# Designing a nanobody against an archaeal FeoA-like protein

The surface covered by this nanobody ran along the target's N-terminal stretch, through a short helix and a proline-containing loop, and onto the edge of a strand. The target was an archaeal ferrous iron transporter FeoA-like domain-containing protein, possibly just one domain of it.

Target sequence: MKEKPIPLTQLPTNQRGKIISLDGGQGFKRRLRVMGIKEGQIIKIVTKQPFRGPITIAVFGCQMTLGRGMADKITVEVI

Starting nanobody: QVQLVESGGGLVQAEGSLRLSCLVSGDISDNYLAGWYRQAPGKQREFVARITGEGRISYADSVRGRFTISKDNSKKTLYLQMGSLQPEDTAVYYCRLLNLGTYWGQGTQVTVSS

Modelled complex:
């Protein structure tokens, strides 16, 4: 039985996840996809700032930073 | 370097209970994901329960309502309380920790007899 996916915010630093869903409206999803964040993509957590600060991820070797609110709406399967 | 040591396995009658412990030693952060997996003879290793550093918990459908995962950060210990055990729960149970790396324990045998 497959593990239940988790919000991106729960994926530990240096771990990788496969994006399963983007849990927002169409505008939110469109903005994320322009940034290269879409279902099926493999991402890695690079850093997490303290006190629920921003999370830096790597997608195809490019790094980007997401607020915890946005990251909470990204669901990943741990790989 | 992180090491995981499971304990608490054994032989128990159906409908019985066991509590598994996983002692975590070495350097860890609060940014982790920890859980229990099991492997029955001839089957693939399967997910049982998971807890994040922030305290979010997930269970496999087959154990929901019967098993409880918990942690004691001061003792660096992960627990699995297993209740209403059935012969189908017989397996080697493994502790796993994800932080900067991925770590597995050596496993503890749980055998449920009718």
């Amino acid at each position: 039985m497959k593990e239940k996916p988790i919000p991106l915010t729960q994926l530990p630093t240096n771990q990788r996840g496969k994006i399963i869903s983007l849990d927002g409206g169409q505008g939110f999803k469109r903005r994320l996809r322009v940034m290269g964040i879409k279902e099926g993509q493999i991402i890695k957590i690079v850093t997490k700032q303290p006190f629920r600060g921003p999370i830096t991820i790597a997608v195809f070797g490019c790094q980007m930073t997401l607020g915890r609110g946005m990251a909470d709406k990204i669901t990943v399967e741990v790989i | 370097q992180v090491q995981l040591v499971e304990s608490g396995g054994g032989l128990v009658q159906a409908e019985g209970s066991l509590r598994l412990s996983c002692l975590v030693s070495g350097d860890i952060s609060d940014n982790y994901l920890a859980g229990w997996y099991r492997q029955a003879p001839g089957k693939q290793r399967e997910f049982v329960a998971r807890i994040t550093g922030e305290g979010r918990i997930s269970y496999a459908d087959s154990v929901r309502g019967r098993f409880t995962i918990s942690k004691d950060n001061s003792k660096k210990t992960l627990y699995l309380q297993m209740g209403s055990l059935q012969p189908e729960d017989t397996a080697v149970y493994y502790c796993r920790l994800l932080n900067l790396g991925t770590y597995w324990g050596q496993g503890t045998q749980v055998t449920v007899s009718s």

All structures and binding outcomes here came from a prediction model, with nothing measured at the bench. Each design was made from, and compared with, the best one so far, called the template. Numbering is sequential along each chain, with no antibody scheme, and mutations always refer to the nanobody.

## 1. Y32→F and L98→A

In CDR1, Y32 only grazed the target's P12, while L98 in CDR3 rested against the target's Q15. The double mutant ranked far lower than the starting design, and the model could not place it with confidence. Shortening the leucine may have left a gap, though the lost tyrosine hydroxyl could also have mattered.

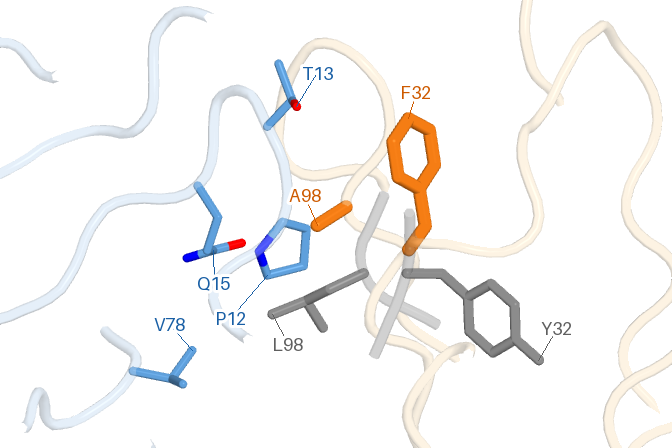
L98→A and Y32→F near target P12, T13, Q15 and V78, with old side chains in gray, new ones in orange and target residues in blue. Throughout, dashed lines are the polar contacts of just the one model drawn; the description keeps to bonds found in a majority of the models.

## 2. E54→A and G101→F

E54 in CDR2 hydrogen-bonded to target Q10 and formed salt bridges with target R52 and R68. G101 in CDR3 bonded to target Q15 through its backbone. This design underperformed badly in silico, with no reliable binding pose. Either removing the acid or replacing a flexible glycine with a bulky ring could have been responsible.

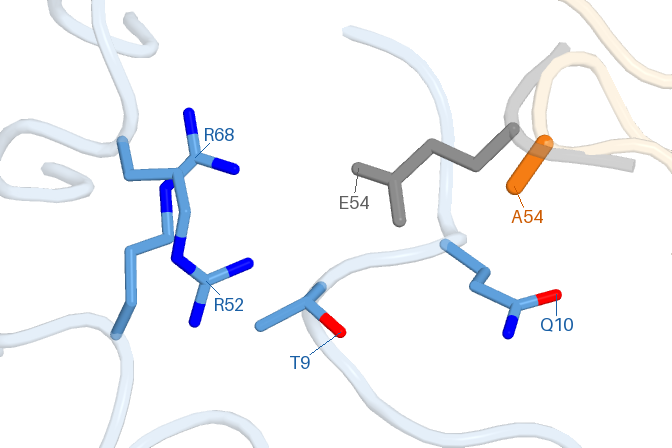
E54→A with target T9, Q10, R52 and R68.

## 3. R50→S

R50 in CDR2 made a salt bridge with target E3 and a hydrogen bond to the backbone of target K4. The mutant outperformed the starting design by a wide margin in silico and became the template.

Serine made no lasting contact itself, but the interface shifted. Framework residues R45 and F47 gained backbone-to-backbone hydrogen bonds with target K2, and E46 packed against that lysine. Meanwhile, the nanobody's T52 and E54 lost their hydrogen bonds to target Q10, and N31 stopped packing on target K48. The long arginine had probably kept the target's N-terminus from settling against the framework. Its salt bridge may have been expendable because the nanobody's R96 also paired with E3.

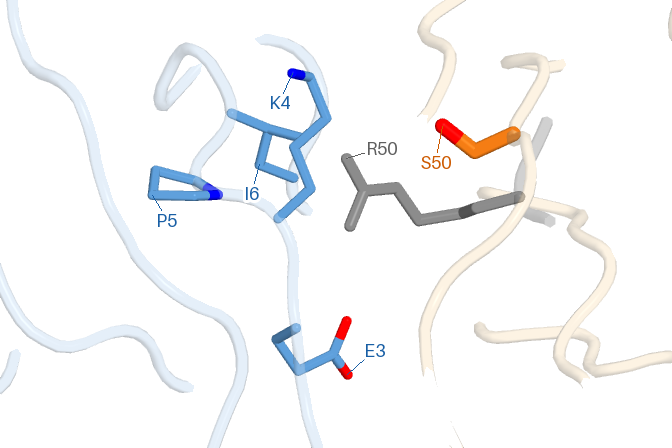
R50→S beside target E3, K4, P5 and I6.

## 4. L98→W

In the new template, L98 nestled against target P12, Q15 and V78. Tryptophan was expected to hurt binding severely, and no dependable pose emerged. The site offered a nonpolar surface, but the rigid indole was probably the wrong size or shape for it.

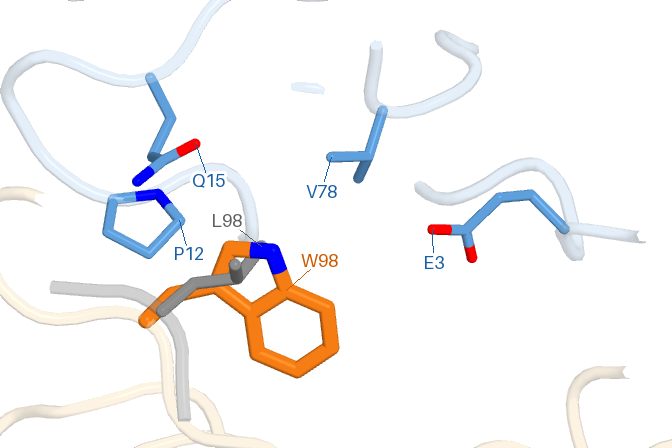
L98→W among target E3, P12, Q15 and V78.

## 5. R56→H and L98→F

R56 in CDR2 hydrogen-bonded to target T9, packed on Q10 and formed a salt bridge with D72, while lying near the target's similarly charged R52. L98 still filled the P12, Q15 and V78 site. The pair ranked far below the template, and its placement was uncertain. A second aromatic at 98 may have fitted poorly too, although the histidine's share was unknown.

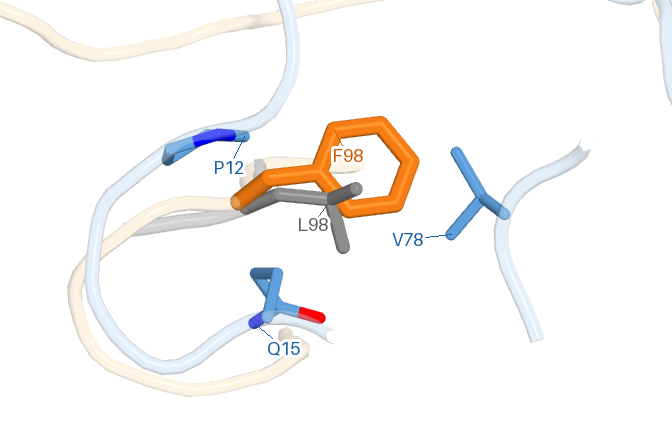
L98→F facing target P12, Q15 and V78.

## 6. R96→L and L100→Q

Both positions lay in CDR3, where R96 paired with target E3 and the backbone of L100 bonded to target N14. In silico, the design underperformed heavily and yielded no convincing complex. Glutamine could in principle keep a backbone bond, whereas leucine cannot neutralize a glutamate, making R96→L the likelier cause.

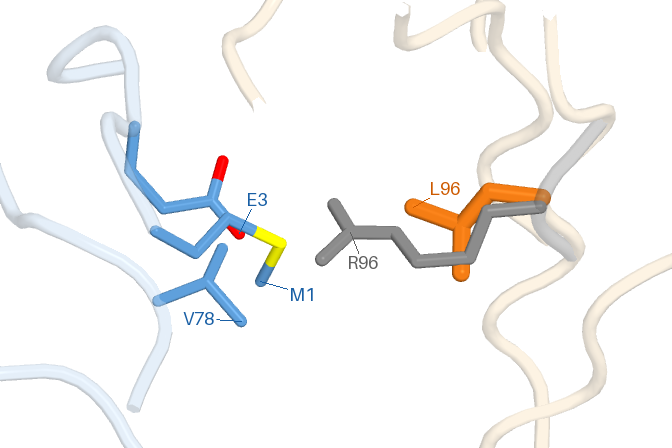
R96→L near target M1, E3 and V78.

## 7. N31→A and G101→S

N31 in CDR1 packed on target P12 and hydrogen-bonded to T13 and K48, while G101 held its backbone bond to target Q15. Together the mutations were expected to hurt greatly, and the model found no trustworthy pose. Alanine lacks asparagine's hydrogen-bonding amide, and serine may have restricted the CDR3 backbone.

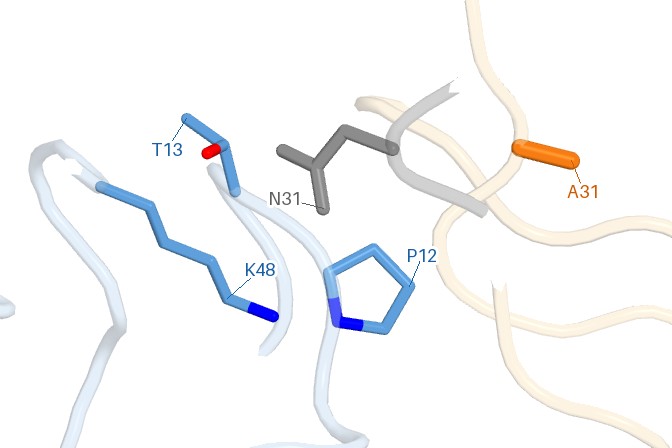
N31→A with target P12, T13 and K48.

## 8. S58→T and R96→V

S58 in CDR2 lay against target K4, and R96 supplied the salt bridge to target E3. The result ranked much lower, without a well-defined binding mode. Threonine adds only a methyl group, so suspicion again fell on the missing charge at 96, though the pairing left that unproven.

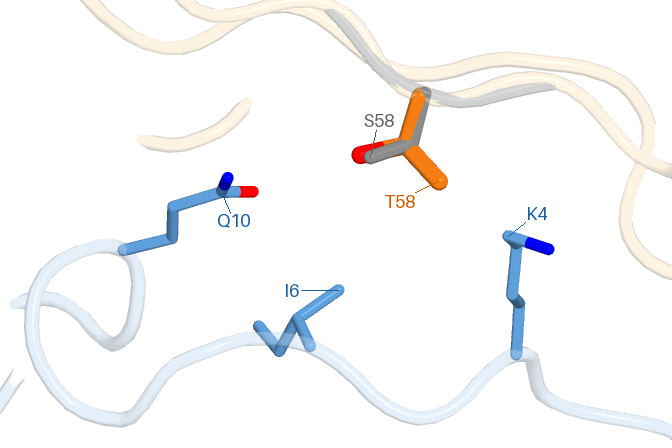
S58→T near target K4, I6 and Q10.

## 9. Y59→W and G101→S

Both old residues used backbone hydrogen bonds, Y59 in CDR2 to target K4 and G101 to target Q15. This combination strongly underperformed the template in silico and could not be docked reliably. Side-chain swaps need not break such bonds, but either may have altered the local backbone shape. G101→S had now appeared in two unfavorable pairs.

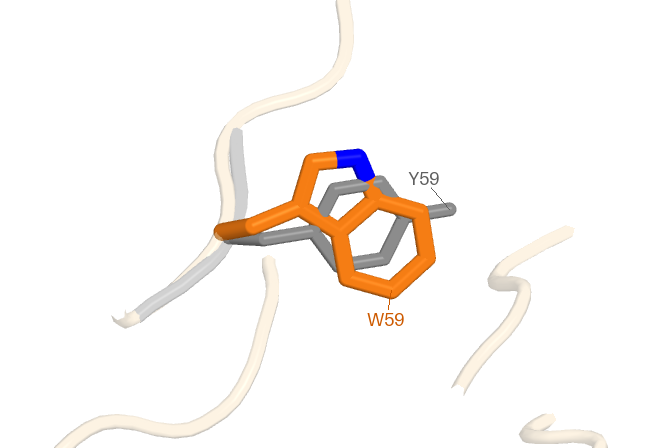
Y59→W, with no target residue close enough to be drawn.

## 10. N31→R and L98→M

N31 sat against target P12, T13 and K48, and L98 against target P12, Q15 and V78. The design fell far lower in the ranking, with its pose unresolved. Arginine would bring a positive charge toward K48, and methionine lacks leucine's branched shape. Either could have spoiled the fit.

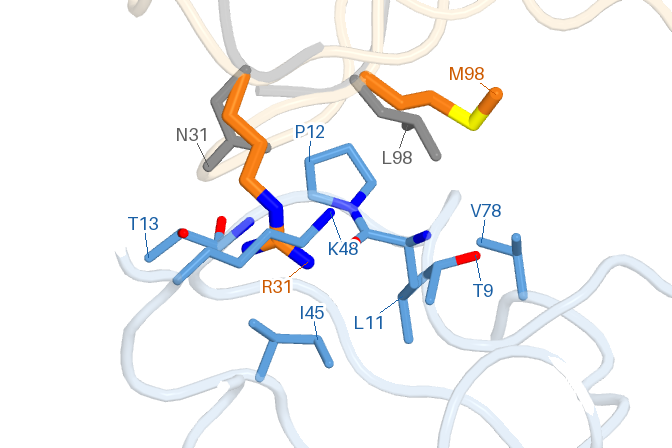
L98→M and N31→R with target residues including P12, T13, K48 and V78.

## 11. L98→G and L100→I

L98 packed around target P12, and L100 made its backbone bond to target N14. These mutations were expected to hurt substantially, and no credible pose was found. Glycine would remove all side-chain packing at 98, while beta-branched isoleucine might strain the loop.

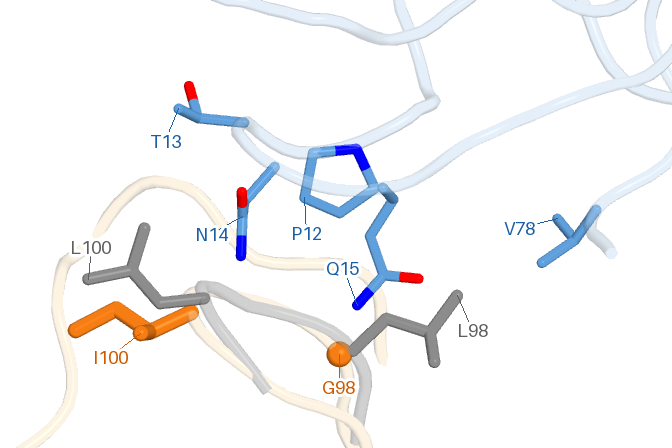
L98→G and L100→I beside target P12, T13, N14, Q15 and V78.

## 12. G101→L

Here G101, with its backbone bond to target Q15, was changed alone. Leucine ranked far lower and left the model unsure of the complex. This position may need a conformation or a close approach that only glycine allows, which would also fit the earlier phenylalanine and serine designs.

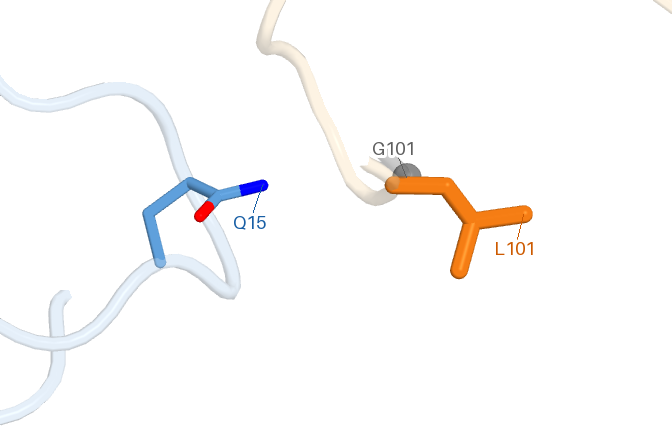
G101→L next to target Q15.

## 13. R56→S and N99→S

R56 touched target T9, Q10 and D72 and sat close to target R52. N99 in CDR3 bonded to target Q15 through its backbone. The pair outperformed the template in silico and replaced it.

S56 only brushed Q10, S99 kept the backbone bond, and N31 regained its packing on target K48. Relief from repulsion by R52 may have outweighed the lost D72 salt bridge, or the smaller residue at 99 may have let CDR3 settle. Neither mutation was tested alone.

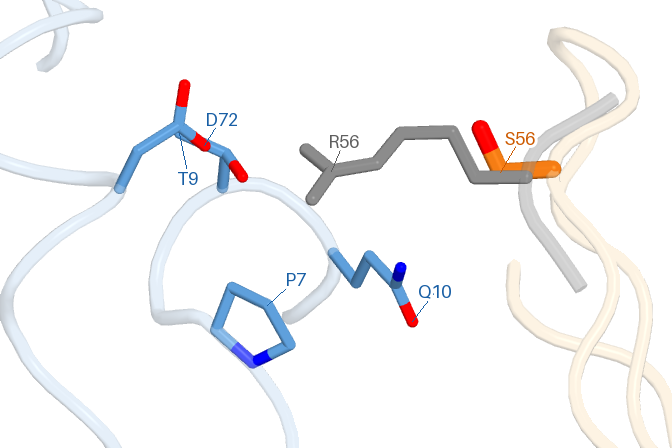
R56→S near target P7, T9, Q10 and D72.

## 14. G53→D and S58→D

Within CDR2, G53 had no persistent target contact, and S58 packed on target K4. The two aspartates were expected to help binding, and this design became the template.

D58 kept the packing and added a salt bridge to K4. D53 made no stable contact, while N31 gained a hydrogen bond to the backbone of target T13. The new charge pair was the most direct explanation, although an indirect contribution from D53 remained possible.

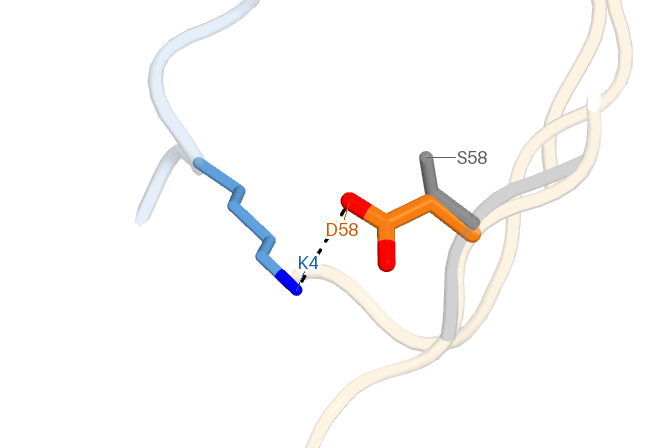
S58→D beside target K4.

## 15. S99→Y

S99 contributed a backbone hydrogen bond to target Q15. With tyrosine there, the design ranked far lower.

Y99 hardly reached Q15, and L100 lost its backbone bond to target N14. N31 gained packing on target T13 but lost both its hydrogen bond and its packing with K48. The large ring probably displaced CDR3, with effects that spread to CDR1.

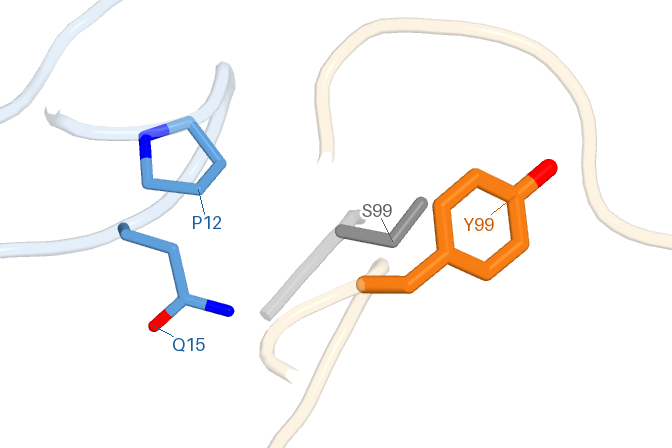
S99→Y near target P12 and Q15.

## 16. D58→W and R96→N

D58 packed and formed a salt bridge with target K4, while R96 paired with target E3. Replacing both produced a design that underperformed sharply in silico and had no secure pose. Neither new residue is charged, so the target's N-terminal stretch probably lost its electrostatic anchoring.

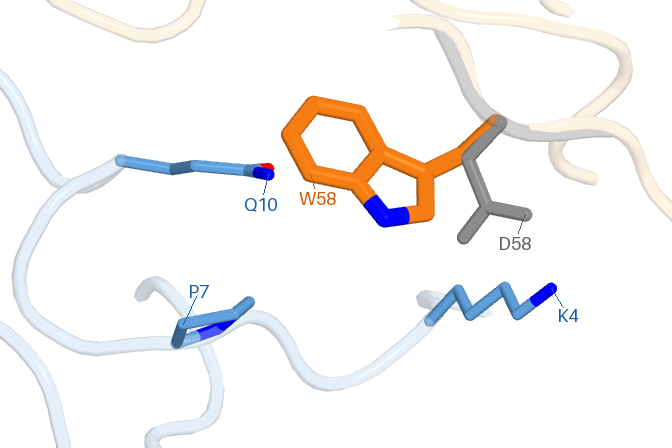
D58→W with target K4, P7 and Q10.

## 17. N31→S and L33→F

N31 packed on target P12 and K48 and hydrogen-bonded to T13 and K48. L33, also in CDR1, leaned on P12. The expected effect was to hurt binding badly, and the predicted arrangement was unreliable. Serine may have been too short for asparagine's bonds, or phenylalanine may have crowded the proline.

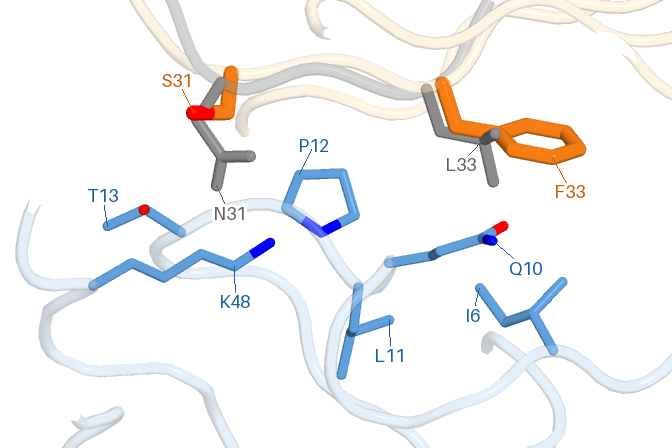
N31→S and L33→F with target residues including P12, T13 and K48.

## 18. Y32→M

Y32 still had only a glancing contact with target P12. Methionine ranked far below the template and gave no confident placement. So light a contact did not explain the drop, though the tyrosine may have supported the shape of CDR1.

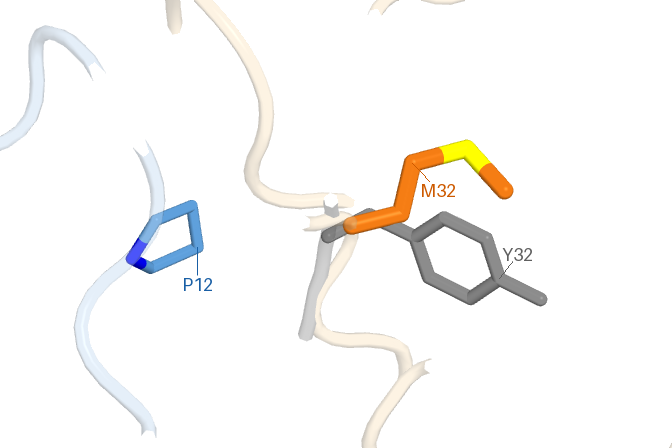
Y32→M near target P12.

## What this target wants from a binder

The best design was number 14, which carried R50→S, G53→D, R56→S, S58→D and N99→S. It ranked far higher than the start and had a confidently predicted interface.

Final nanobody: QVQLVESGGGLVQAEGSLRLSCLVSGDISDNYLAGWYRQAPGKQREFVASITDEGSIDYADSVRGRFTISKDNSKKTLYLQMGSLQPEDTAVYYCRLLSLGTYWGQGTQVTVSS

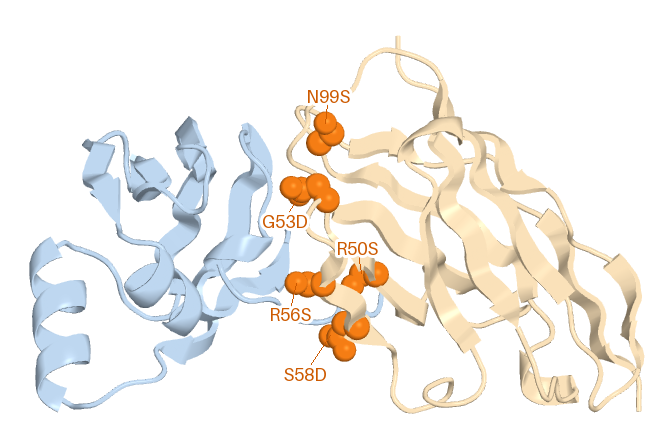
The final complex, with the target in pale blue, the nanobody in pale orange and side chains that differ from the start as orange spheres.

The predictions favored leaving room for the target's N-terminus to lie along the framework. With a small serine at nanobody position 50, R45 and F47 bonded to the backbone of target K2, and Y37, R45 and W104 packed on target M1. Complementary charges suited this stretch, with R96 facing target E3 and D58 facing target K4. Serine at 56, near target R52, was also favored, though only as part of a pair.

Around target P12, the predictions favored leucines at nanobody positions 33 and 98, and asparagine at 31 to bond with target T13 and K48. Much of this evidence came from double mutants, but tryptophan at 98 and methionine at 32 were each strongly disfavored alone, which argued for keeping L98 and Y32.

Target N14 and Q15 were held largely by the CDR3 backbone, helped by T102. There the model preferred a compact residue at 99 and glycine at 101. Overall, the predictions argued against adding bulk at 98, 99 or 101, removing the charge at 96, or keeping a long arginine at 50 just because it made a salt bridge.